Interviewer: The target is a treble clef zinc finger domain-containing protein from a Candidatus Bathyarchaeota archaeon.

Target sequence: MAILLRKNQTRTWNGCSITDTSRRRVGSLADRNPELAKEWHPIKNGDLTPAQVTPGSGKKVWWRCSRGHEWEAMVKSRTRGTGCPYCYRERRQRRN

Starting minibinder: SSPDDENEERARRLIRYVRRRYPPNSGKPAAAREVREVVEGYRDGVLAPEVVIQMLEEIIKADS

Designer: All the structures and binding effects we discuss are computed predictions, not measurements.

Interviewer: The first round puts Glu50His into the binder's third helix. What happens?

Designer: It comes out far behind in the prediction. Glu50 rests against the target's Lys60, Ala73 and Met74, and hydrogen bonds to Ser77 and the Met74 backbone. With histidine, no reliable complex emerges, perhaps because a ring cannot reproduce the carboxylate's bonds.

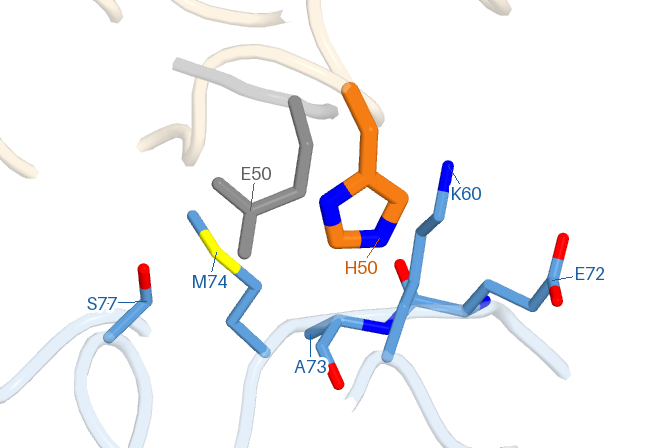
Glu50His near the target's Lys60, Ala73, Met74 and Ser77, with the old side chain gray, the new one orange and target residues blue. Here and below, any dashes link polar atoms that lie close in one sampled model; a bond that most other predictions lack is treated as absent in the text.

Interviewer: What about Gly45Tyr, in the loop before that helix?

Designer: It is predicted to bind much more weakly. Gly45 only grazes the target's Thr82, yet the tyrosine variant has no dependable placement. So faint a contact doesn't explain the loss.

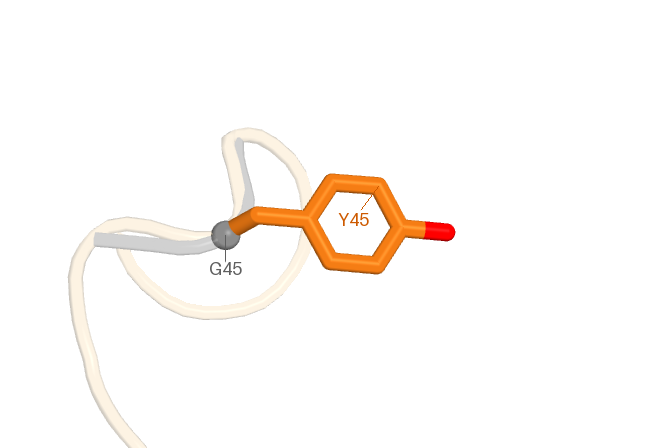
Gly45Tyr overlaid on the earlier design's pose, with no target residue near enough to draw.

Interviewer: And Leu47Gln/Pro49Glu?

Designer: That pair falls far behind in the prediction. The binder's loop residue Leu47 lies against the target's Pro85 and Tyr88, while Pro49, in the third helix, brushes Ser77. Afterwards the binding arrangement is uncertain. Losing a hydrophobic contact or a rigid proline could each be responsible.

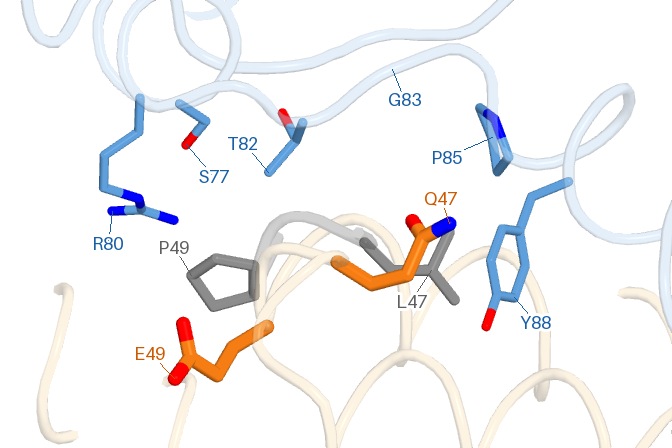
Leu47Gln/Pro49Glu with the target's Ser77, Pro85 and Tyr88.

Interviewer: How does Glu50Trp fare?

Designer: We expect a much weaker binder, again without a trustworthy complex. Tryptophan offers more surface but no oxygen to accept hydrogen bonds, so it probably cannot replace glutamate at the target's Met74 and Ser77.

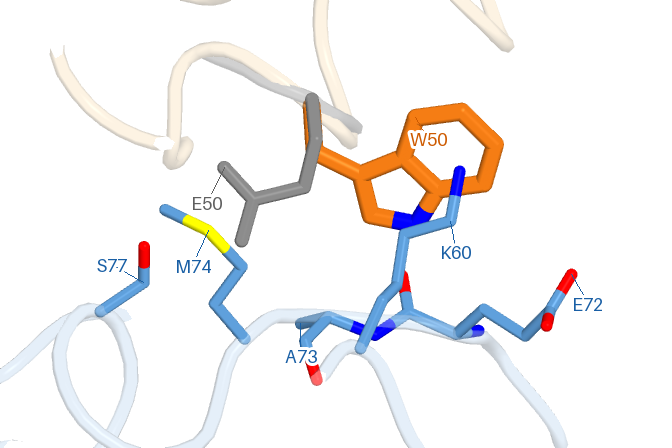
Glu50Trp overlaid on the earlier pose, beside the target's Ala73, Met74 and Ser77.

Interviewer: What does Val46Leu/Leu47Met do in the binder's loop?

Designer: It comes out behind in the prediction. Position 46 keeps its backbone hydrogen bond to the target's Gly83 and its contact with Tyr88, and position 47 still meets Pro85 and Tyr88. The binder's Glu34 even gains a salt bridge to Arg89, and its Met55 reaches Tyr86. These contacts don't account for the decline.

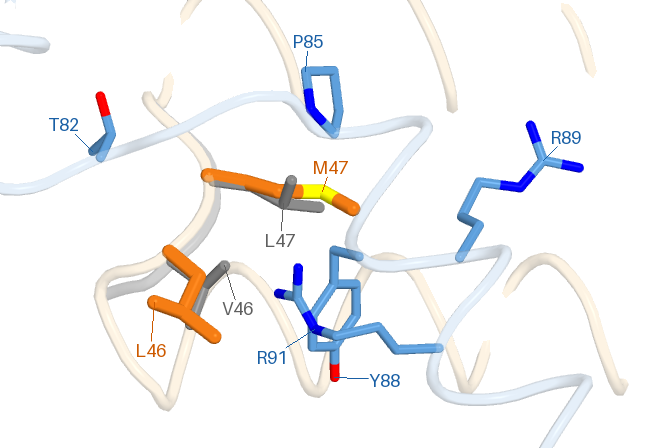
Val46Leu/Leu47Met with the target's Thr82, Pro85 and Tyr88.

Interviewer: And Leu47Ile?

Designer: This is predicted to bind more tightly and becomes the working design. Isoleucine keeps the target's Pro85 but gives up Tyr88. In the binder's second helix, Glu37 leaves Tyr88 and Arg92 to hydrogen bond with Gln93, and both it and Glu34 form salt bridges to Arg89. Branching nearer the backbone may seat the loop better while staying hydrophobic.

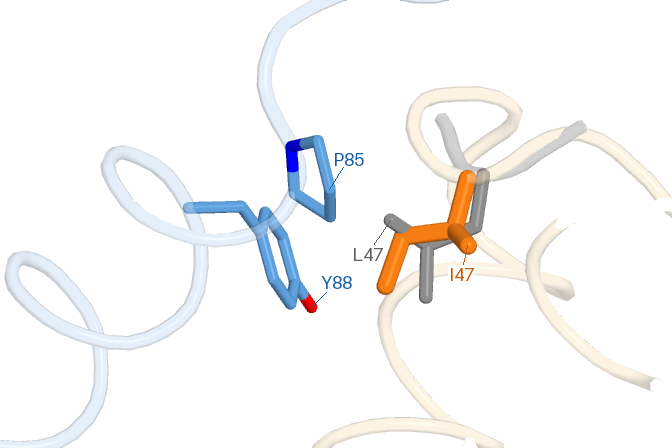
Leu47Ile beside the target's Pro85 and Tyr88.

Interviewer: What comes of Pro3Glu, in the binder's first helix?

Designer: It comes out ahead in the prediction and is carried forward. Neither residue holds a steady target contact, so the reason is unclear. Added negative charge might suit this lysine- and arginine-rich target.

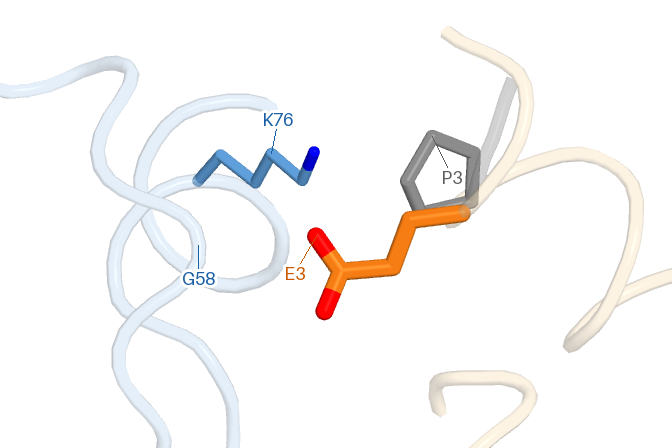
Pro3Glu with the target's Gly58 and Lys76.

Interviewer: Next is Asn7Gly/Val46His.

Designer: The expected result is a weaker binder. Glycine loses the first helix's slight touch on the target's Met74. His46 keeps the backbone bond to Gly83 and the Tyr88 contact, but lacks valine's packing against Gly83. The binder's Glu40 and Asp44 also lose contacts with Tyr88. Looser packing there, or a helix destabilized by glycine, could be the cause.

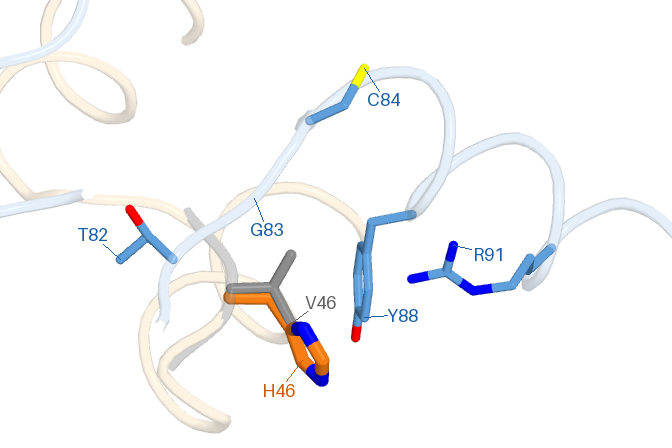
Val46His with the target's Gly83, Cys84 and Tyr88.

Interviewer: What about shortening the binder's Glu37, with Glu37Asp?

Designer: Predicted binding is about the same, so the working design keeps glutamate. Aspartate still touches the target's Arg89 but loses the salt bridge to it and the hydrogen bond to Gln93. The binder's Glu34 loses its bridge too, suggesting that these pairings contribute little.

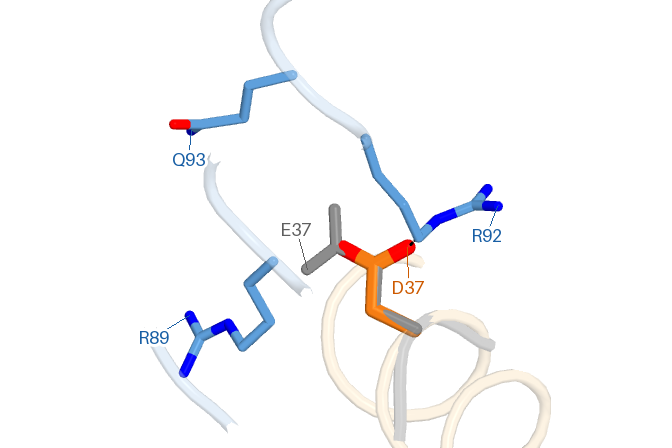
Glu37Asp near the target's Arg89, Arg92 and Gln93.

Interviewer: And Glu34Val/Glu37Lys, on the same helix?

Designer: The prediction puts it far behind. Both glutamates pair with the target's Arg89 in the working design, whereas the variant has no convincing docked position. Since losing those bridges is tolerable with aspartate, I suspect the shift toward positive charge beside the target's arginines, though neither mutation is isolated.

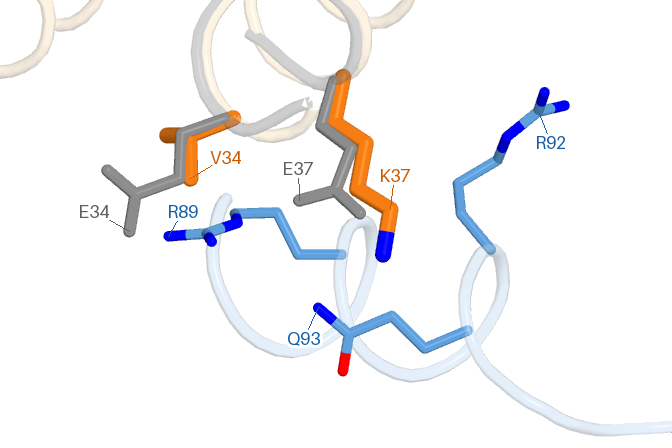
Glu34Val/Glu37Lys overlaid on the earlier pose, near the target's Arg89, Arg92 and Gln93.

Interviewer: How does Asn7Arg/Glu40Asp turn out?

Designer: It is expected to be a stronger binder, and both mutations join the working design. Arg7 packs against the target's Met74, which asparagine only skims, although it brings positive charge near Lys76. In the second helix, Asp40 retains the backbone hydrogen bond to Tyr88 and the salt bridge to Arg92, and now nestles against both. The binder's Glu50 also gains contact with Ala73, while its Arg36 approaches the like-charged Arg92. Closer packing may outweigh the repulsion, but neither mutation can take sole credit.

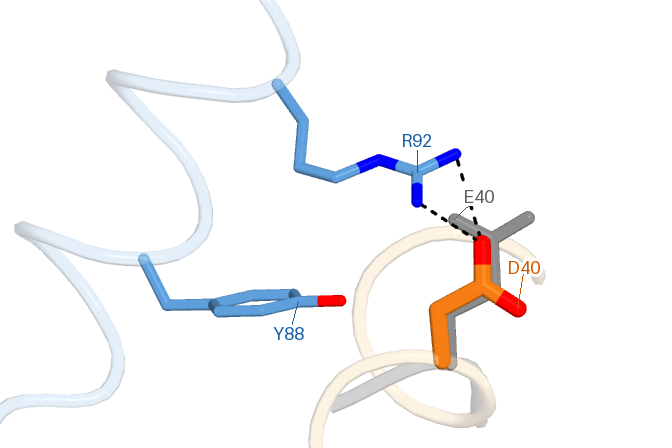
Glu40Asp with the target's Tyr88 and Arg92.

Interviewer: What does Ala30Glu do in the binder's second helix?

Designer: The prediction hardly moves, and alanine stays. Neither residue makes a lasting target contact, so extra negative charge is apparently not useful everywhere.

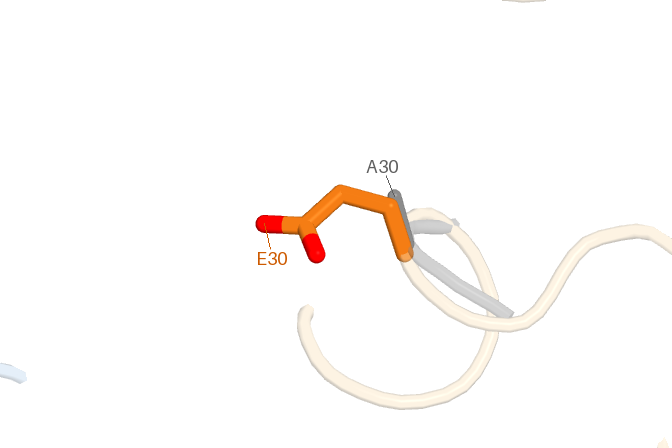
Ala30Glu, with no target residue within drawing range.

Interviewer: Back in the binder's loop, what about Gly45His?

Designer: It comes out level in the prediction and isn't kept. Like glycine, histidine only grazes the target's Gly81 and Thr82, while the binder's Arg43 comes near the like-charged Arg92. Glycine thus seems dispensable here. The contrast with tyrosine could reflect the side chain or the intervening mutations.

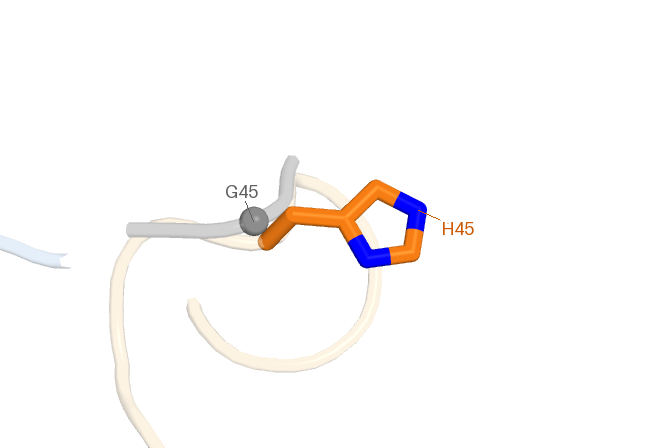
Gly45His, with no target residue close enough to show.

Interviewer: And Glu50Asp?

Designer: It is predicted to bind far more weakly, with no reliable complex. The charge is unchanged, but aspartate is one carbon shorter. It probably cannot reach the target's Ser77 and Met74 backbone while lying against Ala73 and Met74, as glutamate does.

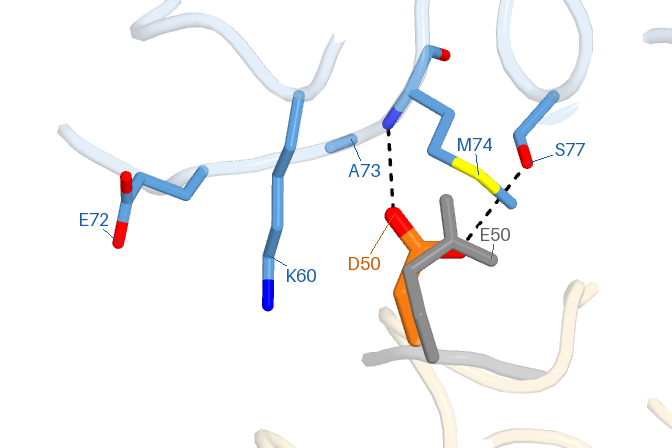
Glu50Asp beside the target's Ala73, Met74 and Ser77.

Interviewer: What happens with Glu50Ser?

Designer: A much weaker binder is expected, and its placement is uncertain. Serine can hydrogen bond, but is shorter still and uncharged. Taken with the other substitutions, this suggests the target's Met74 and Ser77 need both glutamate's reach and its carboxylate.

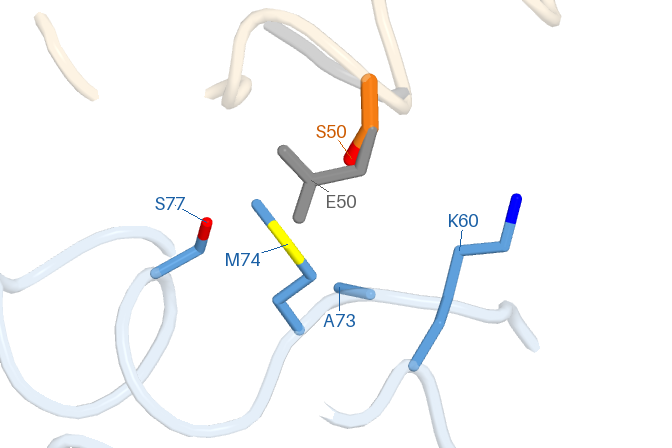
Glu50Ser overlaid on the earlier pose, near the target's Ala73, Met74 and Ser77.

Interviewer: And Arg33Ser/Glu34Leu, in the binder's second helix?

Designer: That comes out behind in the prediction. Ser33 loses arginine's faint contact with the target's Gln93, and Leu34 merely brushes Arg89 instead of forming a salt bridge. The binder's Val46 also stops packing against Gly83, and its Met55 against Tyr86. That wider loosening may matter more than the bridge, which Glu37Asp loses without apparent cost.

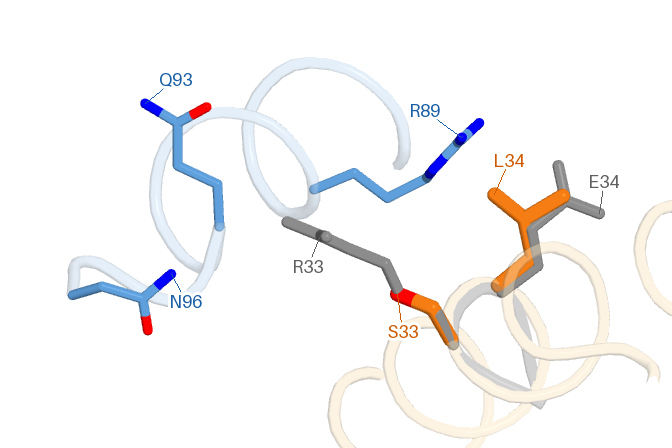
Arg33Ser/Glu34Leu with the target's Arg89, Gln93 and Asn96.

Interviewer: Which design is best overall?

Designer: The one carrying Pro3Glu/Asn7Arg/Glu40Asp/Leu47Ile. It is predicted to bind much more tightly than the starting design, with a confidently modelled interface.

Final sequence: SSEDDEREERARRLIRYVRRRYPPNSGKPAAAREVREVVDGYRDGVIAPEVVIQMLEEIIKADS

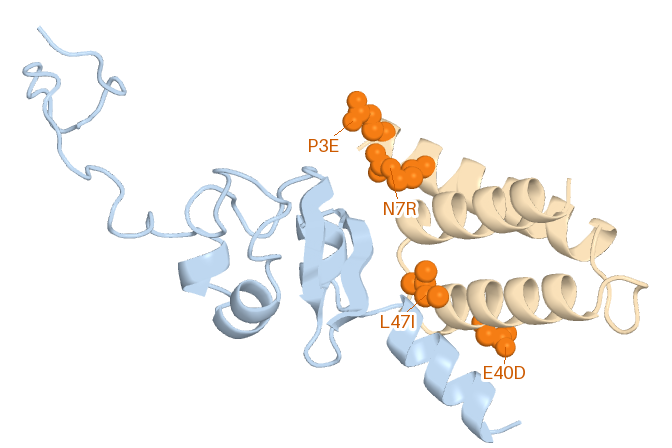
The final complex, with the target pale blue, the binder pale orange and side chains that differ from the start as orange spheres.

Interviewer: What does this target want from a binder?

Designer: The predictions most clearly favor glutamate at binder position 50, bonded to the target's Ser77 and Met74 backbone. Shorter or aromatic replacements all fare badly. They also favor hydrophobic cover for the target's Pro85, supplied by the binder's Ile47, Val51 and Met55, with isoleucine preferred over leucine at 47. The binder's Val46 bonds through its backbone to Gly83 and packs against Tyr88, and both variants that enlarge it fall behind, though each carries another mutation.

Around that center, the favored design sets acids against the target's basic residues: Asp4 against Lys76 and Arg80, Glu34 and Glu37 against Arg89, and Asp40 against Arg92. Glu3 helps without a steady contact, and Arg7, lying on the target's Met74, is favored together with Asp40. Individual salt bridges can be expendable, but the predictions argue against swapping the acids facing Arg89 for hydrophobic or positive residues, and against tyrosine at binder position 45 or the polar pair Leu47Gln/Pro49Glu.